# Substitutions in a minibinder against a PH domain-containing protein

The starting design is a 91-residue minibinder that lays its second helix across a largely helical face of its target, a PH domain-containing protein from Nitrospirales. Every structure and binding outcome here is computed, and none is measured.

Target: MSEPGESERIIWEGYPSWGQFTWLYFFSLWTGLRGLFLLRVGFPGWEMWFVGAGMLLGVVVILRYWAKYLLTSKRVVLRNGYSGKDMASVEFERVKSVEVMQGPVSRILGIGTLVVQCEGSGRSVRFRGIKDPEVIETKLRALLPPSSPVLTQQPS

Starting design: DEVEELEELMEEIPEEAFKDPDDDWNLYDKVYDVLKILLVLAFLYDMGALSKENIEEYVKIAKQKGDSLENLMKVSEGMMAEMFAEMAASQ

Predicted structure:
Amino acid sequence: MSEPGESERIIWEGYPSWGQFTWLYFFSLWTGLRGLFLLRVGFPGWEMWFVGAGMLLGVVVILRYWAKYLLTSKRVVLRNGYSGKDMASVEFERVKSVEVMQGPVSRILGIGTLVVQCEGSGRSVRFRGIKDPEVIETKLRALLPPSSPVLTQQPS
Amino acid sequence: DEVEELEELMEEIPEEAFKDPDDDWNLYDKVYDVLKILLVLAFLYDMGALSKENIEEYVKIAKQKGDSLENLMKVSEGMMAEMFAEMAASQ
Repeated sequence: MSEPGESERIIWEGYPSWGQFTWLYFFSLWTGLRGLFLLRVGFPGWEMWFVGAGMLLGVVVILRYWAKYLLTSKRVVLRNGYSGKDMASVEFERVKSVEVMQGPVSRILGIGTLVVQCEGSGRSVRFRGIKDPEVIETKLRALLPPSSPVLTQQPS
Repeated sequence: DEVEELEELMEEIPEEAFKDPDDDWNLYDKVYDVLKILLVLAFLYDMGALSKENIEEYVKIAKQKGDSLENLMKVSEGMMAEMFAEMAASQ
């Protein structure tokens, strides 16, 4: 679809924080320790465990740059960072809710997941692992139209 | 022929993509969750905490349609919790 008469500006953009992948770092460390144990004992096959640990760290790089998060003047976009095509988007007029989710580890790291749900759909756009998610939520709420259900909802 | 027509329709119907059942247009989230599940299961197997009953439950859930990925995530979290509880009780 052609762009509207107004230009669409990018307000904020980012990739998932490196901290979002702590589960991959944990499994990579575990795999590497298994390889180190086999090396110290002298059992064959230790090389493949180190290769596996390195591959898990490579997966971090792949996943980090796969998802690109954009907050534009008109919509919230999840874009494929490799192809540049949009994977999902929600226009501000169709935003049903905006939530920030944090687990205990995420709170310590200062990251979180911003969940934006589409009106009339069960689908959502998730910005996993963004830093200072409350700041991004505030920017998003400031861009919503005055009639948005998000702005009229009471916190509970 | 029909495949090409479907691809053209899908590219020009963004609003209906938000309304249709969840599927492949958010591939990143699916890959992310599947990879996490597989690594959790591999870790549980390595630690000896993966029982035959848990494997059978996972196969059953994986064969179901609908929200099977979400169910697998819940079961994986439960097995991790049981493993840590057993480790704590063994001190």

The middle of binder helix 2 meets an aromatic patch formed by target W23, F26, F27 and W30. Salt bridges to target R128 and R34 flank this patch, and the preceding binder loop reaches target R123. Each variant is compared with the parent sequence, the best design so far, which is replaced only when a variant improves on it.

## Y32H

Binder Y32 hydrogen-bonds to target Q20 and W23 and packs against F21, W23 and R128. The predicted outcome of Y32H is no real change in binding. Histidine keeps only the packing on target W23, suggesting that a smaller ring can suffice without the hydrogen bonds.

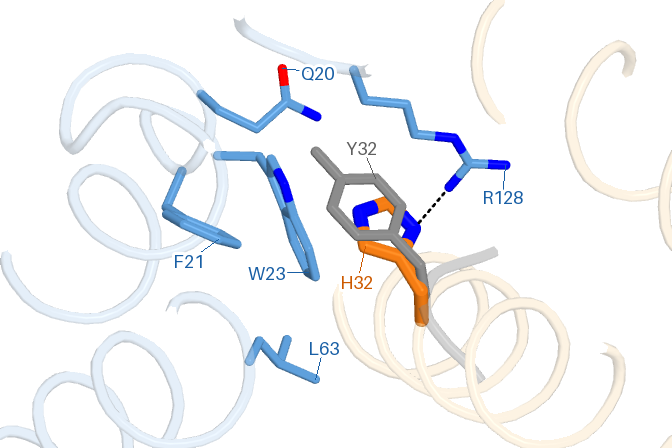
Y32H, with the old side chain in gray, the new in orange, and target Q20, F21, W23, L63 and R128 in blue. Throughout, dashed lines are the polar contacts of just the one model drawn; the text goes by what most predictions agree on, which may be fewer bonds.

## D22E

In the binder's loop, D22 forms a salt bridge with target R123. The D22E variant is predicted to perform on par with the parent sequence. The bridge disappears, as does the contact of binder W25 with target M87, so neither seems essential.

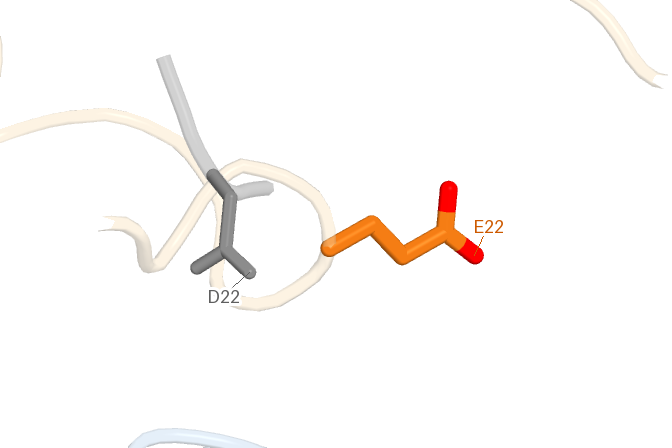
D22E, with the old binder laid onto the new pose and no target residue near enough to draw.

## D46Q

Binder D46, late in helix 2, hydrogen-bonds to target W30 and pairs with R34. Modelling estimates that D46Q diminishes binding. No reliable bound arrangement emerges, perhaps because neutral glutamine cannot replace the salt bridge.

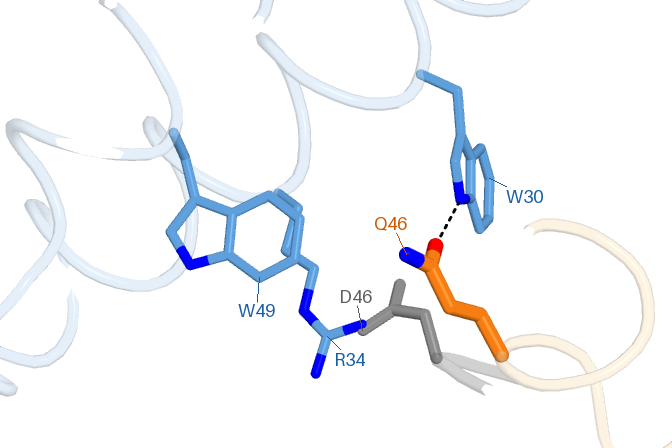
D46Q beside target W30, R34 and W49.

## V40M

Binder V40, in helix 2, rests against target F27. Swapped into the parent sequence, V40M boosts predicted binding and is carried forward. Methionine keeps that contact, and binder M80 in helix 4 joins it, although binder W25 leaves target M87. The longer, flexible side chain probably fills the space around the ring better.

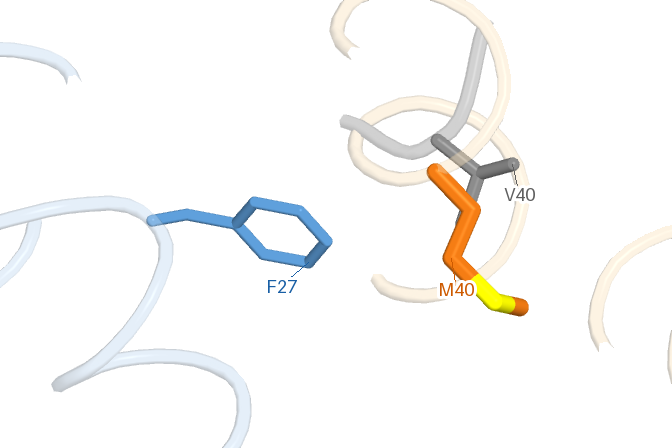
V40M beside target F27.

## F84I

Binder F84, in helix 4, only grazes target F26. When F84I enters the binder, predicted affinity falls sharply. The complex cannot be modelled with confidence. So slight a contact does not explain the loss, though the ring may support the binder's own fold.

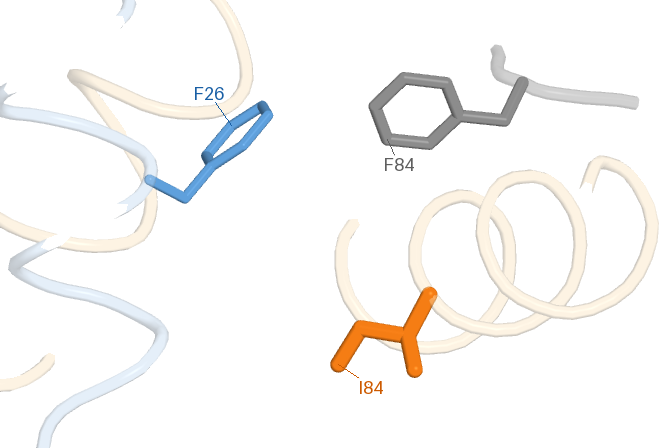
F84I near target F26, with the variant laid onto the earlier design's pose.

## Y28L/D29Y

Early in helix 2, binder Y28 hydrogen-bonds to the backbone of target L63 and contacts L63, W66, A67 and M87. Binder D29 pairs with target R128. Once Y28L/D29Y is introduced, the design is expected to bind far more weakly. Its placement is uncertain, plausibly because both polar links are removed, but the two effects cannot be separated.

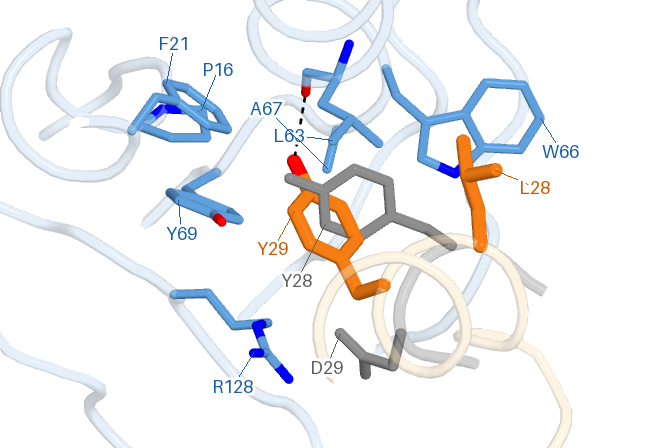
Y28L/D29Y among target residues including L63, W66, A67 and R128.

## V75L

Binder V75, in helix 4, makes no lasting contact with the target. The outcome of V75L is a predicted gain in binding, and it joins the parent sequence. Leucine makes no lasting contact either, so the interface offers no explanation; better packing within the binder is one possibility.

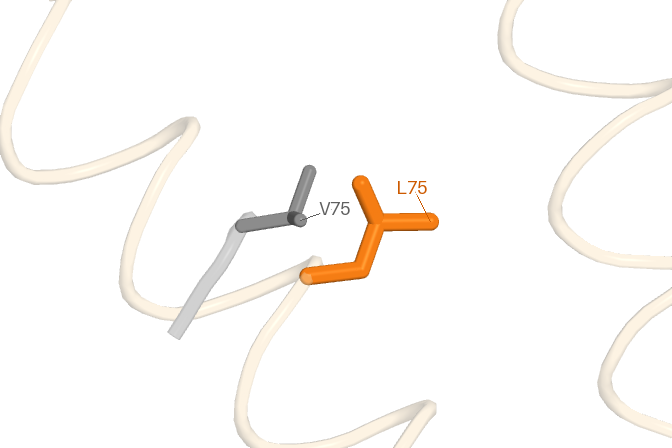
V75L, with no target residue near enough to draw.

## Y32W

Binder Y32 retains its hydrogen bonds to target Q20 and W23, with F21 and R128 alongside. The Y32W variant performs far worse than the parent sequence in the prediction. No dependable pose is found. Since histidine is tolerated, tryptophan's bulk is a likelier cause than the missing hydroxyl.

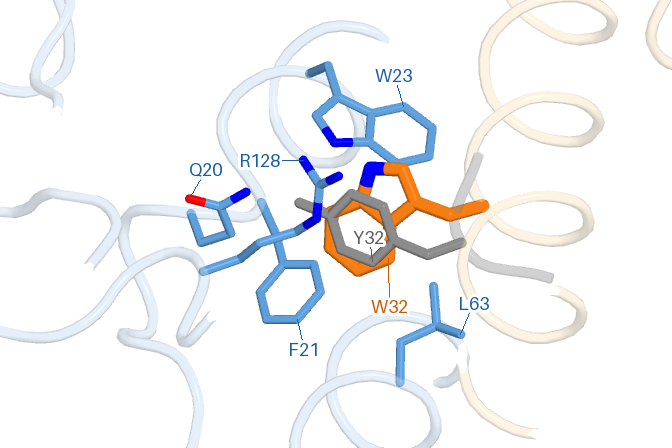
Y32W with target Q20, F21, W23, L63 and R128.

## Y28E/D46Q

Binder Y28 lies against target L63 and W66, while binder D46 engages target W30 and R34. Modelling estimates that Y28E/D46Q greatly diminishes binding. The bound position is unresolved. D46Q is already unfavorable alone, and a charge in place of the tyrosine ring may add to the cost.

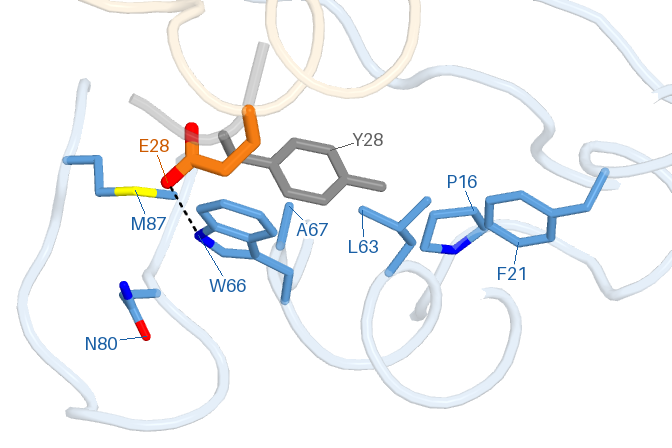
Y28E among target residues including L63, W66, A67 and M87.

## W25L/M40R

The binder's loop residue W25 contacts target A88, R123 and S124, and binder M40 touches target F27. Placed in the parent sequence, W25L/M40R severely impairs predicted binding. Leucine loses target S124, arginine contacts target W23 and F27, and binder Y32 shifts and loses its hydrogen bonds. Either a smaller loop anchor or a charge on the aromatic patch could be responsible.

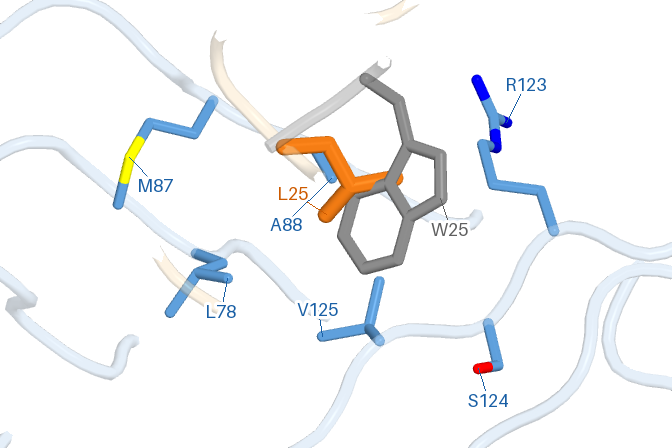
W25L among target residues including A88, R123 and S124.

## Y28K

Binder Y28 supplies both ring packing and a hydrogen bond to the backbone of target L63. With Y28K in the binder, computed affinity falls. Lysine keeps target W66 and hydrogen-bonds to target Y69, but binder D29 loses its salt bridge and binder Y32 its hydrogen bonds. The tyrosine may help seat this whole stretch of helix.

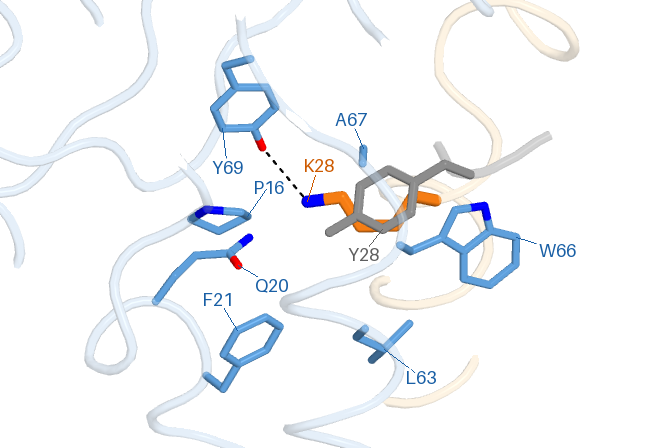
Y28K among target residues including L63, W66 and Y69.

## Y28W/F84N

Binder Y28 fits against target L63, W66, A67 and M87, and binder F84 now leans on target F26. Once Y28W/F84N is introduced, the design becomes a much weaker binder in the model. It has no well-defined pose. Crowding at position 28 and lost nonpolar packing at position 84 are both plausible causes.

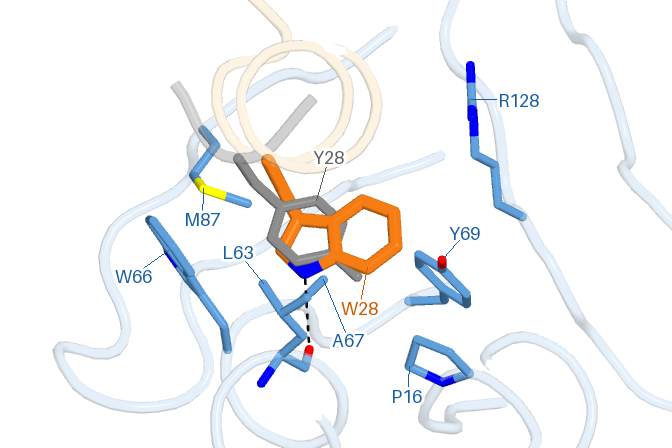
Y28W among target residues including L63, W66, A67 and M87.

## Y32V/L35F

Binder Y32 and L35, a helical turn apart, both touch target W23, and the tyrosine also bonds to target Q20. The outcome of Y32V/L35F is a predicted loss of binding. Valine contacts target W23 and L63, while phenylalanine reaches target W23, L24, L56 and V59. Wider nonpolar contact may fail to repay the loss of tyrosine, or phenylalanine may itself fit poorly.

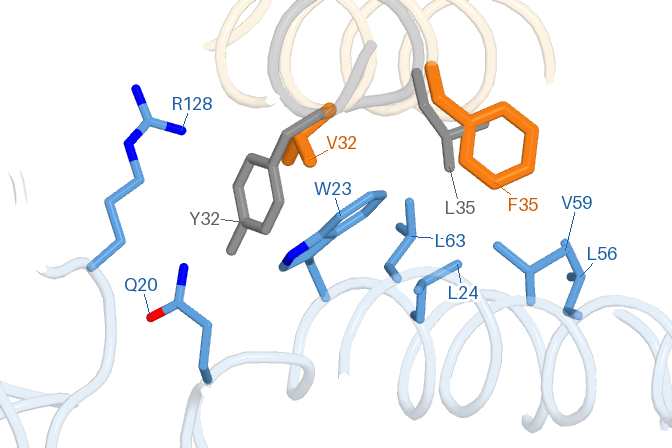
Y32V/L35F among target residues including W23, L24, L56 and L63.

## L35V/V59K

Binder L35 touches target W23, whereas binder V59, in helix 3, has no stable target contact. The L35V/V59K variant is predicted to outperform the parent sequence, and both substitutions are kept. Valine still meets target W23, lysine stays off the interface, and binder W25 gains target S89 and V90. A smaller side chain may let the binder settle, or lysine may suit its acidic surface; neither effect is isolated.

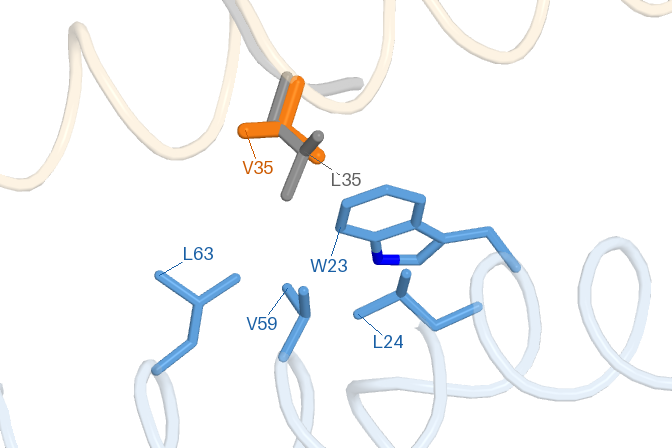
L35V with target W23, L24, V59 and L63.

## V31R

Binder V31, in helix 2, sits against target W66. Modelling estimates that V31R sharply reduces binding. Arginine finds no stable partner on the target, and binder L27 also loses target W66. A long, charged side chain apparently disrupts this small hydrophobic cluster.

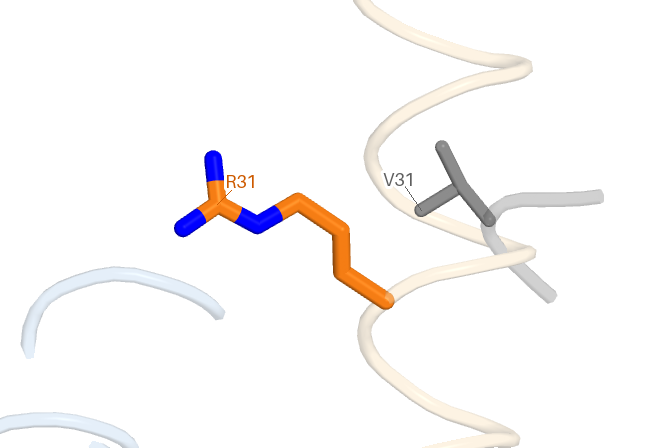
V31R, with the old binder laid onto the new pose and no target residue near enough to draw.

## D46T

Binder D46 ties its end of helix 2 to target W30 and R34. Swapped into the parent sequence, D46T strongly impairs modelled binding. Threonine merely brushes both residues. Together with the glutamine result, this suggests that polarity alone cannot replace the carboxylate.

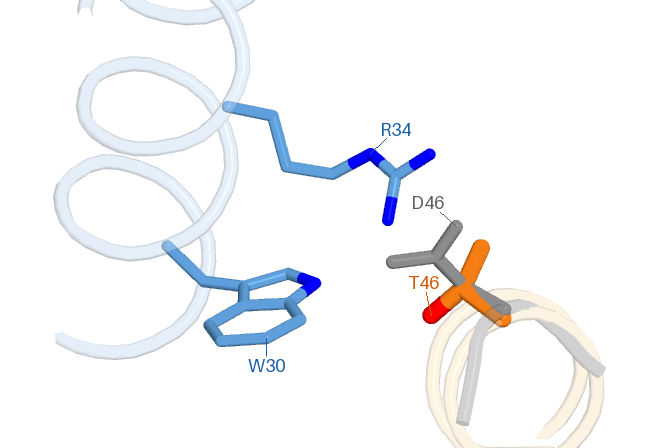
D46T beside target W30 and R34.

## Y32E/V35I

Binder Y32 now bonds to the backbone of target Q20 as well as keeping its earlier contacts, and binder V35 touches target W23. When Y32E/V35I enters the binder, predicted affinity drops steeply. Both new residues contact target W23. Glutamate bonds to target Q20 and pairs with R128 but loses F21, while binder W25 loses target S89 and V90. The new salt bridge may be a poor exchange for a ring, though isoleucine could contribute.

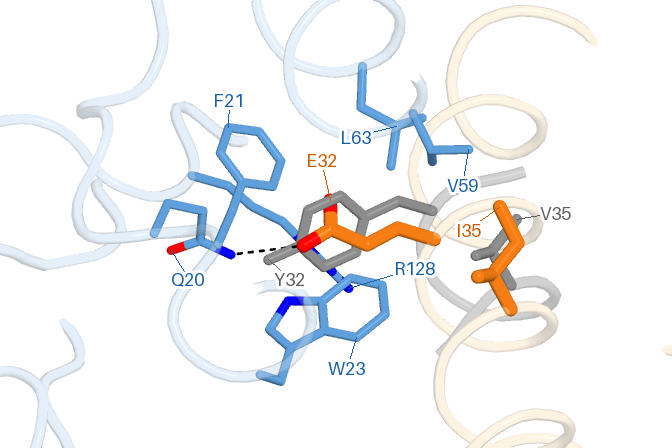
Y32E/V35I among target residues including Q20, F21, W23 and R128.

## L39F

Binder L39, midway along helix 2, nestles among target W23, F27 and L56. Once L39F is introduced, the design is expected to bind much less tightly. Phenylalanine keeps target F27 and L56 but trades W23 for L24, suggesting that the rigid ring cannot occupy leucine's niche.

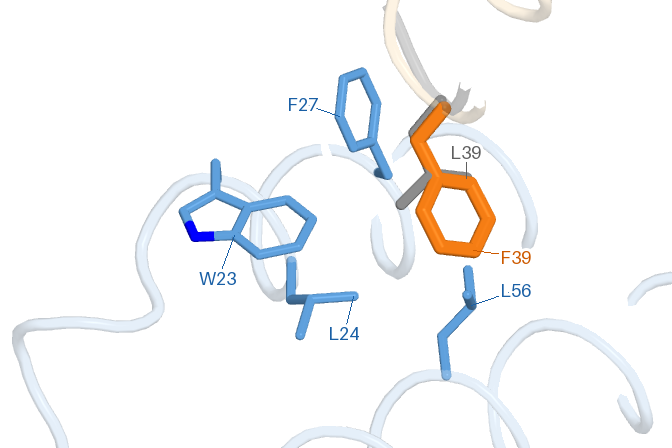
L39F with target W23, L24, F27 and L56.

## The best design and what the target favors

The best design carries L35V/V40M/V59K/V75L. Its interface is modelled with confidence, and its predicted binding is far better than that of the starting design.

Final sequence: DEVEELEELMEEIPEEAFKDPDDDWNLYDKVYDVVKILLMLAFLYDMGALSKENIEEYKKIAKQKGDSLENLMKLSEGMMAEMFAEMAASQ

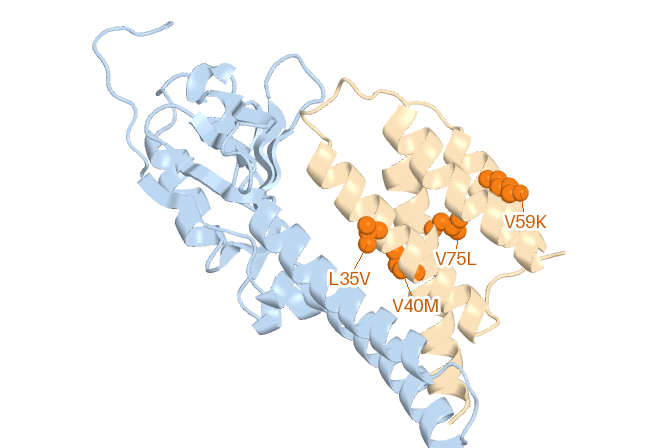
The whole final complex, with the target in pale blue, the binder in pale orange and side chains that differ from the start as orange spheres.

The predictions favor a helix with a nonpolar middle and acidic flanks. Binder V35, L39, M40, F43 and M47 cover the target's aromatic patch, with methionine preferred to valine at position 40. Binder D29 and D33 pair with target R128, and binder D46 with target R34. Binder L27, Y28 and V31 gather around target W66, with tyrosine the best residue tried at 28. Binder position 32 suits a single ring, tyrosine or histidine, and binder W25 rests on the target's strands. In binder helix 4, L75 and F84 are favored despite little or no target contact.

The predictions disfavor neutralizing binder D46, enlarging Y32 or L39, placing a positive charge at 28 or 31, and removing the ring at 84. Close fit to the target's aromatic residues appears to matter more than added bulk.